Q: The target is a MarR family transcriptional regulator: MSLNTENATSEDGPAGPRRGAPSRALNHTERAVWLGFLSTHLKLLRTLDAELVAAERIPMSSFEVLLTLAESAGGRVRMKDIAASLLISRSGLTRIVDDLERQGLVVREKCPTDARGFDAVLTEAGKKAYRRARKVHLTNLRGEFLDKLSDEQLAGLADIWRTLGFDDRSDAC

The starting minibinder is: PDFFARALEVLAEASFGLLDNNPDYGSRMVQQSLKGFDFVFAQPEAAPYRAEYERIKAAILEKIRSQ

A model of the two together, with the target as the first chain:
């Protein structure tokens, strides 16, 4: 019996074949997985952001700017490179840096080799604020996500990411 | 609880909270998330929730536009 291998299959159970047309409607399990992924990611972003603001008065986007600077040589990065790294508009970054500058955490300096550009530079107060915010963020990430999972669930999730092409070599530090 | 109902609660609370604290970053994250939610709430099984989803989505997009 030579049949088209693209025939639709039963969607009743998680063990059923997944050889139906790629454009087929999601089954119950696929919907739960995809909606769960979307919802969990958004909820974690919101919760972690709210906790950072409550503890340190630093929104997540400001924390990401501070992190970018803290991990860069001399605590200094071109404004355009920060915007590209965070995948936000230049005007969006300007608003964030204005707030950080108002708090004394960052300063702008003209690039000596590019008269049209500015660097963002982490201040000593900015380094301290980043270290406090990082501690808060790590504590909250554990409490809101990582510590809620068993060791088996964590290992399973890490294996899923590897299947999807995200092999995390940073564990070797 | 029903995955759709729970997802609507998360979408509403998280989107407005992120936008309040991060108008530019939050706008990017929320708009990307809405693309995924659009697909899920277009599924036939989401029909009982679709009107509420569209109301929440419209409110989110108006907040983004007004910022």
């Amino acid at each position: 019996m030579s049949l088209n291998t693209e025939n639709a299959t039963s969607e009743d159970g998680p063990a059923g074949p997944r050889r139906g047309a790629p454009s087929r409607a999601l089954n119950h399990t696929e919907r739960a997985v995809w909606l769960g992924f979307l919802s969990t990611h958004l909820k974690l972003l919101r919760t972690l952001d709210a906790e950072l603001v409550a503890a340190e008065r630093i929104p997540m986007s400001s924390f990401e700017v501070l992190l970018t600077l803290a991990e860069s040589a001399g605590g200094r990065v071109r404004m355009k490179d920060i915007a590209a790294s965070l995948l936000i508009s230049r005007s969006g970054l300007t608003r964030i840096v204005d707030d950080l500058e108002r708090q004394g955490l960052v300063v702008r300096e003209k690039c000596p080799t590019d008269a049209r550009g500015f660097d963002a530079v982490l201040t000593e107060a900015g380094k301290k604020a980043y270290r406090r915010a990082r501690k808060v963020h790590l504590t909250n990430l554990r409490g809101e996500f990582l510590d809620k999972l068993s060791d088996e669930q964590l290992a399973g999730l890490a294996d899923i990411w590897r299947t999807l092409g995200f092999d995390d070599r940073s564990d070797a530090c | 609880p029903d995955f759709f109902a729970r997802a609507l609660e998360v979408l509403a609370e998280a989107s407005f909270g992120l936008l309040d604290n991060n108008p530019d970053y939050g706008s990017r994250m929320v708009q990307q998330s809405l693309k995924g939610f659009d697909f899920v709430f277009a599924q036939p099984e989401a029909a009982p929730y679709r009107a509420e989803y569209e109301r929440i989505k419209a409110a989110i997009l108006e907040k983004i536009r007004s910022q």

A: All structures and outcomes here are predictions, with no affinity measurements behind them.

Q: The first step swaps R6E and L11I into the binder. R6 sits near the target's like-charged K43, and L11 grazes its L42. Is binding tighter or looser?

A: Tighter, by prediction, so this becomes the reference, the design that further swaps build on. E6 has no stable partner, and I11 still only grazes L42. Binder V10 gains contact with target L42, and binder Y25 with target M60. Relief of repulsion near K43 may help, but the two swaps are not separated.

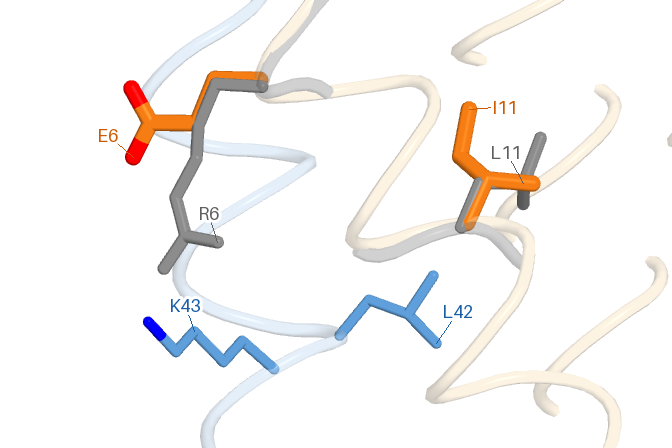
R6E and L11I beside target L42 and K43, with old side chains gray, new ones orange and target residues blue. Here and below, any dashes link polar atoms that lie close in one sampled model; the text goes by what most predictions agree on, which may be fewer bonds.

Q: G36, in the binder's second helix, lightly brushes target W34 and L38. Is binding impaired by G36W?

A: Yes, predicted binding is impaired, and the reference stays. The tryptophan rests against both residues, but binder V40 loses its contact with W34. The large ring may displace existing packing more than it adds any.

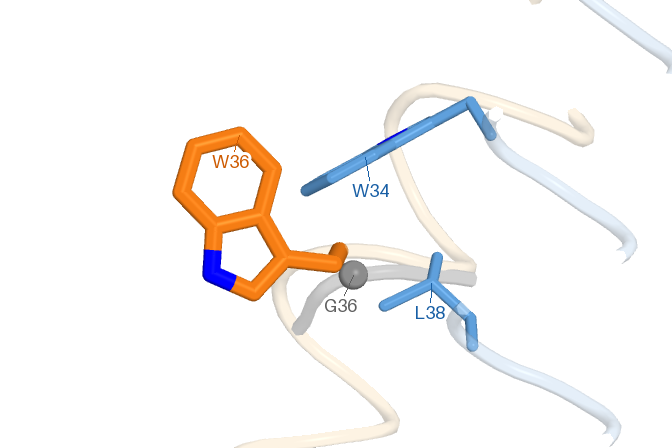
G36W with target W34 and L38.

Q: At the start of that helix, P23 has no consistent partner and D24 lies against target G92. Do P23S and D24E together reduce the binder's hold?

A: Yes, the modelled hold is reduced, so neither is kept. S23 finds no steady partner, while E24 meets target I88, hydrogen-bonds to S89 and the backbones of S89 and G92, and forms a salt bridge with R95. Binder F3 loses target L35. The richer contacts don't explain the decline; losing proline's rigidity might.

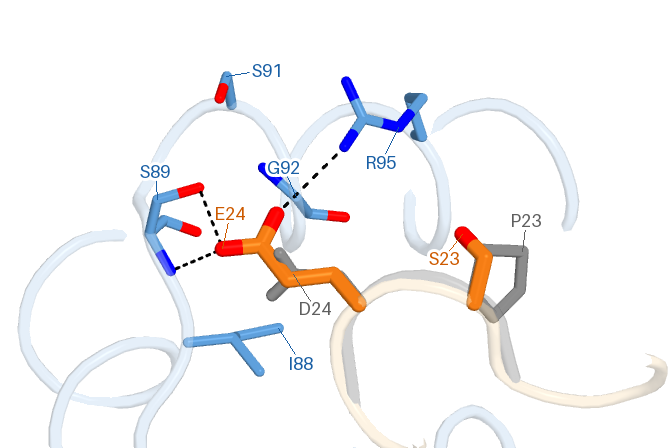
D24E and P23S with target I88, S89, G92 and R95.

Q: F3, in the first helix, rests on target A32 and L35. Were the binder to carry F3E, how would it fare?

A: Likely better than the reference, and it is carried forward. E3 still contacts L35 and adds a salt bridge to target R31, although binder V40 loses target W34. Glutamate plausibly suits this spot because its carbon stem can lie on the leucine while its charged tip reaches the arginine.

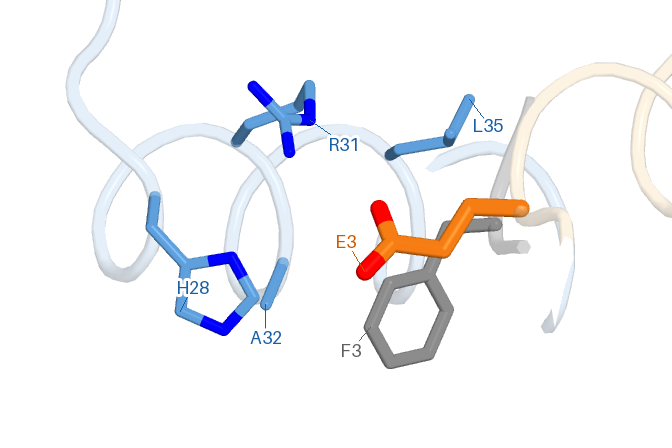
F3E with target H28, R31, A32 and L35.

Q: Binder M29 leans on target L45, and binder E45, in the third helix, just reaches target R31. What do M29K and E45Y do to binding?

A: They strengthen predicted binding, and both join the reference. K29 keeps the L45 contact and Y45 settles against R31, while binder V40 loses target L35. An aromatic ring offers arginine a broad surface, which may help, but either swap could be responsible.

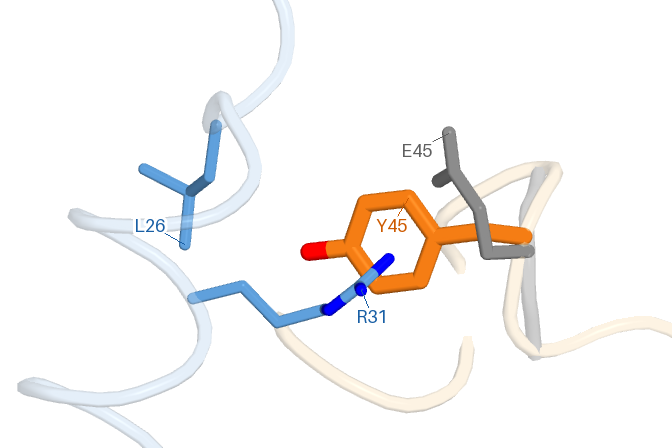
E45Y with target L26 and R31.

Q: E13, in the binder's first helix, lies against target R46 and forms a salt bridge with it. Does E13R strengthen or weaken the complex?

A: It greatly weakens the computed complex and is dropped. R13 hardly reaches R46. Binder V10 gains target S39, but binder N22 and Y25 lose packing against target S61 and M60, respectively. The likely cause is that an attractive charge pair becomes a repulsive one.

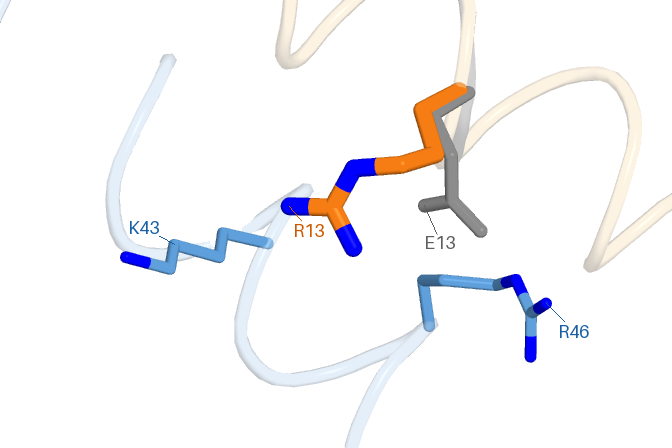
E13R with target K43 and R46.

Q: Binder I11 grazes target L42. N22, in the loop after the first helix, hydrogen-bonds to target D49 and to both side chain and backbone of S61, which it also rests against. With I11D and N22D, is binding tighter or looser?

A: Far looser in the prediction, so the reference stands. D11 still grazes L42. D22 keeps a bond to S61 and pairs with target R95, but loses D49 and the S61 backbone. Binder D24 shifts its packing from target G92 to R95. Either an acid replacing a hydrophobic helix residue or an acid near D49 could be costly.

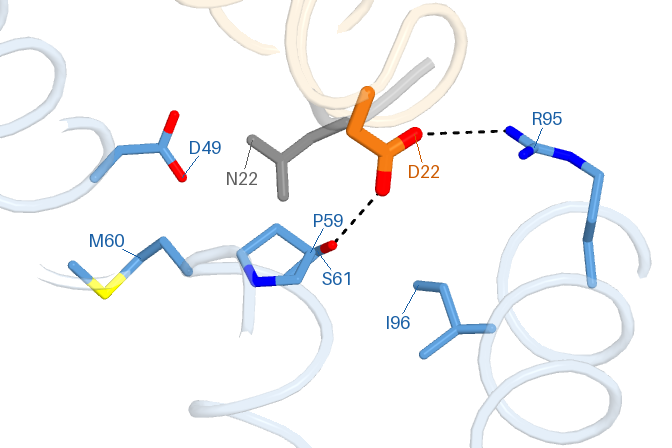
N22D with target D49, S61 and R95.

Q: In the binder's second helix, K29 contacts target L45 and F39 contacts target L26. Is binding impaired by K29E with F39W?

A: No, predicted binding is about preserved, though the reference does not change. E29 keeps L45, and W39 spans target L26 and W34. Binder R28 and S33 gain contacts, but binder E3 loses its salt bridge to target R31, F4 its packing there, and Y25 its hydrogen bond to target E64. The gains and losses may cancel.

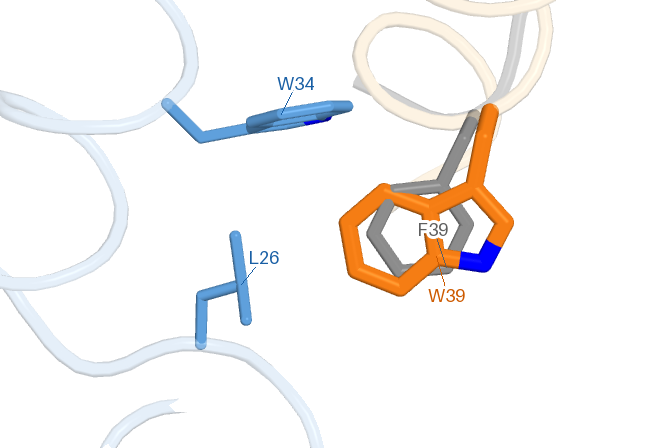
F39W with target L26 and W34.

Q: Binder N22 links target D49 and S61. Does N22D alone reduce the hold?

A: Yes, the expected hold falls sharply, and asparagine stays. D22 retains a hydrogen bond to S61 but loses those to D49 and the S61 backbone. This swap is therefore damaging without I11D. The site seems to need asparagine's particular fit: aspartate is similar in size, but has no amide hydrogen to donate and brings a negative charge toward D49.

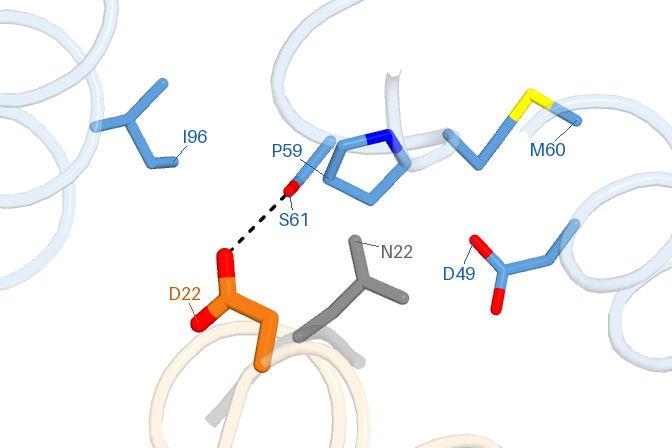
N22D with target D49, P59, M60 and S61.

Q: G17, in the first helix, skims target R46 and D49. Binder D24 hydrogen-bonds to target S89 and lies against G92. How would the binder fare with G17Y and D24N?

A: Likely far worse than the reference, so both are discarded. Y17 presses on target R46, D49 and A50, bonding to D49 and the A50 backbone, while N24 trades its old partners for a hydrogen bond to target R95. Binder N21 loses D49, and binder E13 loses packing against R46. The tyrosine may crowd out its neighbours, though D24N could also contribute.

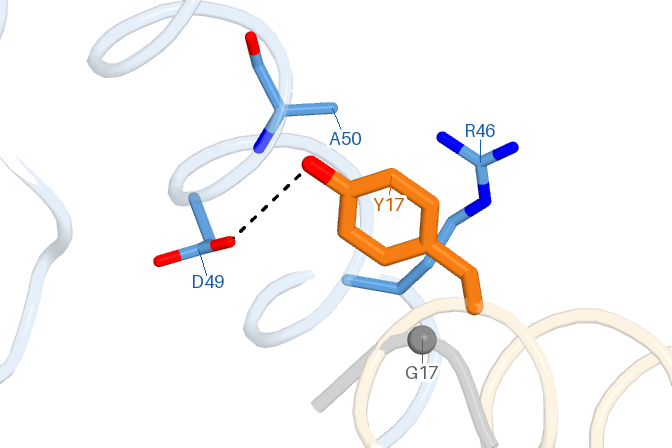
G17Y with target R46, D49 and A50.

Q: A14, in the binder's first helix, nestles against target L42 and R46. What does A14S do to binding?

A: Nothing notable; modelled binding holds steady, and the reference keeps alanine. S14 touches the same residues, and binder V10 gains target S39. Serine is probably small enough to fit, with no new hydrogen bond to the target to reward it.

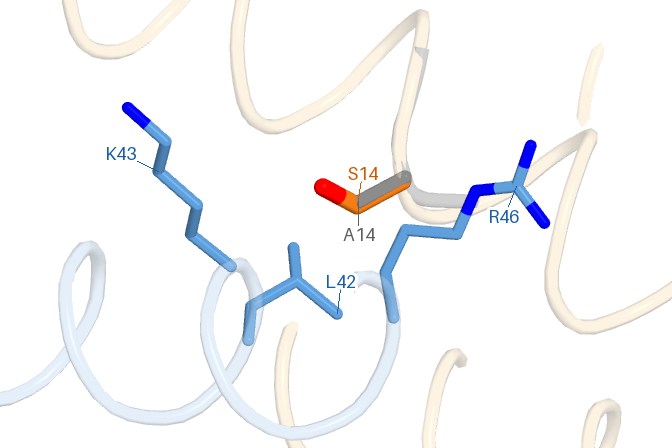
A14S with target L42, K43 and R46.

Q: Binder E3 pairs with target R31 and touches L35, while F37, in the second helix, covers target L35 and L38. Do E3Y and F37L strengthen or weaken the complex?

A: They are predicted to weaken it severely, and neither is kept. Y3 contacts target A32 in place of its old partners, and L37 reaches only L38. Binder F4 also loses R31, and binder V10 loses target L42. The missing salt bridge and the thinner hydrophobic packing are both plausible causes.

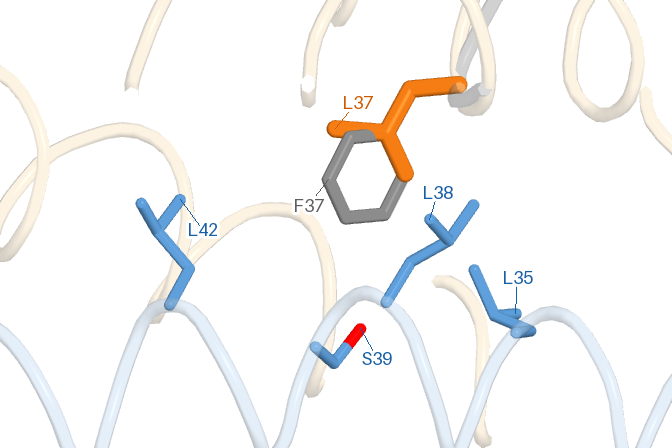
F37L with target L35, L38, S39 and L42.

Q: The binder's loop residue N22 bonds to target D49 and S61. Does the N22Q variant bind more tightly or more loosely?

A: Much more loosely, as computed, so it is set aside. Q22 keeps the bonds to D49 and S61, backbone included, but packs against target P59 instead of S61. Binder E13 and N21 lose packing against target R46 and D49, respectively. The extra carbon may push the neighbouring helix out of position, suggesting that length matters here as well as hydrogen bonding.

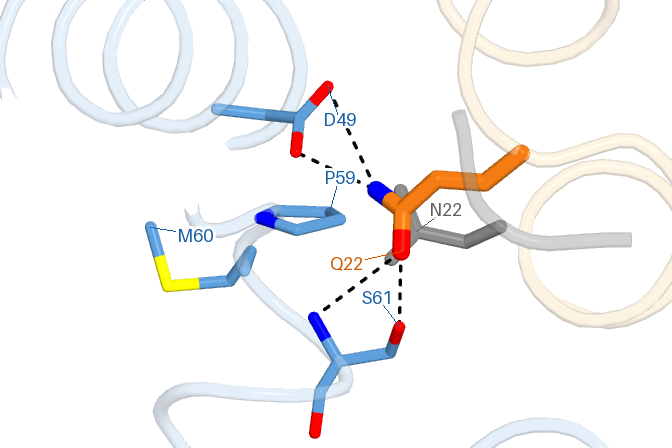
N22Q with target D49, P59, M60 and S61.

Q: In the binder's first helix, V10 sits against target L42 and K43, and G17 skims target R46 and D49. Do V10L and G17Y reduce the hold?

A: Yes, the predicted hold is greatly reduced, and the reference stays. L10 adds target S39, and Y17 again engages target R46, D49 and A50. Binder A7 loses target L35, while binder L18 loses its packing and N21 its hydrogen bond at D49. Both designs with G17Y disturb contacts at D49, which suggests crowding, but neither isolates that swap.

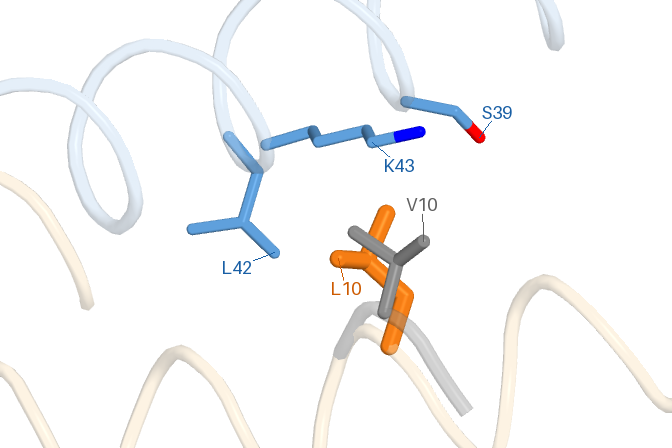
V10L with target S39, L42 and K43.

Q: Binder N21 touches and hydrogen-bonds to target D49. Y25, in the second helix, lies among target M60, S61, E64 and I88 and bonds to E64. How would the binder fare with N21W and Y25K?

A: Likely far worse, and neither is carried forward. The prediction cannot place this binder reliably, so there are no new contacts to interpret. Losing a small polar partner for D49 or a well-surrounded aromatic ring could each matter.

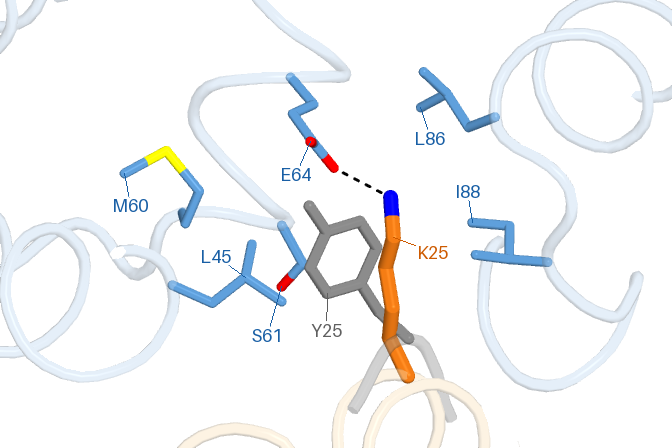
Y25K with target M60, S61, E64 and I88.

Q: Binder F37 covers target L35 and L38. What does F37L alone do to binding?

A: It weakens predicted binding greatly, so phenylalanine stays. L37 keeps L38 but loses L35, and binder V10 loses target L42. This swap does harm without E3Y. Leucine is hydrophobic too, but apparently lacks the reach and broad face needed to cover this patch.

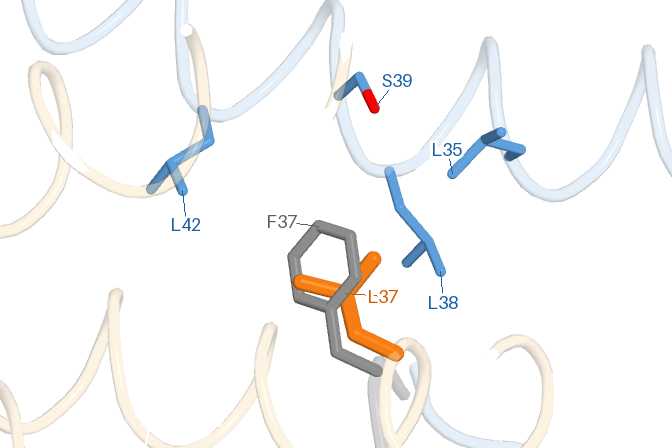
F37L with target L35, L38, S39 and L42.

Q: With binder F37 on target L35 and L38, and binder F39 on target L26, does combining F37L and F39I strengthen or weaken the complex?

A: It weakens the modelled complex by a wide margin, and the reference is unchanged. L37 again holds only L38, I39 has no lasting contact, and binder V10 loses target L42. F37L alone already causes a large drop, so the cost of F39I is unclear.

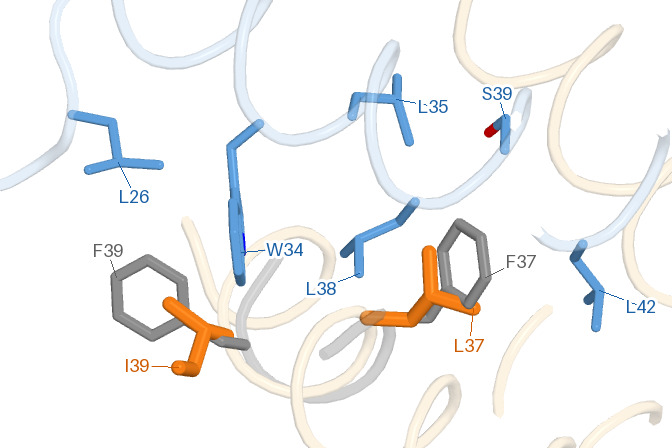
F37L and F39I with target L26, W34, L35 and L38.

Q: L18, in the binder's first helix, fits against target L45, R46 and D49, and binder Y45 rests on target R31. With L18R and Y45R, is binding tighter or looser?

A: Far looser, by prediction, and both are dropped. R18 keeps L45 and R46 but loses D49, and R45 still touches R31, now with like charges close together. Binder F37, F39 and V40 gain hydrophobic contacts, while binder Y25 loses target M60 and K29 loses target L45. Each swap puts an arginine beside a target arginine, so repulsion at either site is plausible.

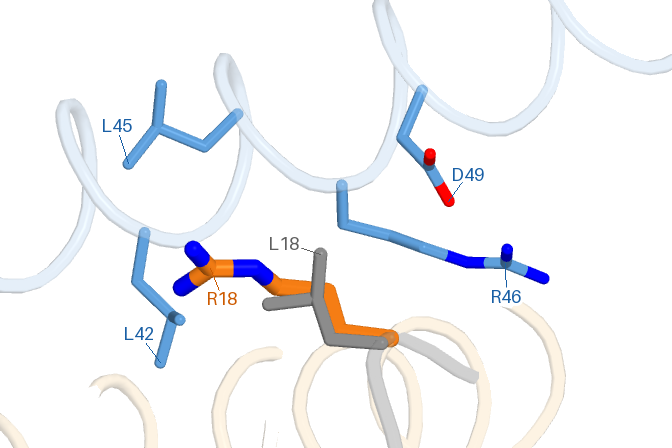
L18R with target L42, L45, R46 and D49.

Q: Which design is best overall?

A: The one carrying F3E, R6E, L11I, M29K and E45Y. It is predicted to bind far better than the start, with a confidently modelled interface.

Its sequence is: PDEFAEALEVIAEASFGLLDNNPDYGSRKVQQSLKGFDFVFAQPYAAPYRAEYERIKAAILEKIRSQ

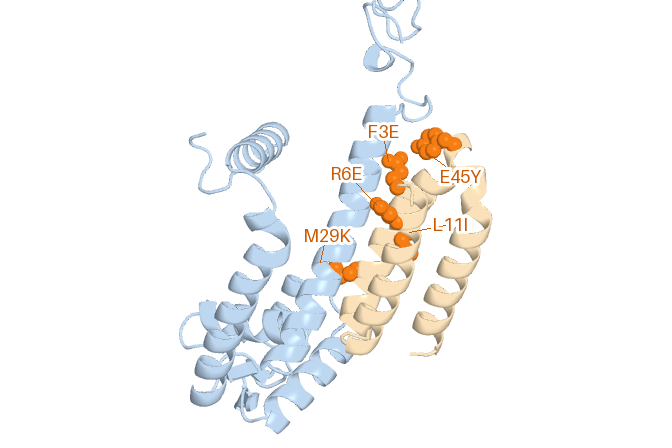
The whole final complex, with the target pale blue, the binder pale orange and side chains that differ from the start as orange spheres.

Q: What does this target want from a binder?

A: The predictions favor hydrophobic cover for target L35, L38, L42 and L45, supplied by binder F4, A7, V10, A14, L18 and F37, with well-placed polar groups around it. Single swaps give the clearest preferences: phenylalanine over leucine at binder position 37, asparagine over aspartate or glutamine at 22, and glutamate at 13 and 3, facing target R46 and R31.

Binder N21 at target D49, D24 at target S89, Y25 at target M60 and E64, and Y45 at target R31 also belong to the favored interface, though their evidence comes from paired swaps. Binder position 14 tolerates serine, and 29 keeps its contact as methionine, lysine or glutamate.

The predictions argue against positive charge facing target R46, and probably R31 and K43, and against bulky rings replacing binder G36 and perhaps G17. They favor keeping the existing fit intact over adding contacts that displace it.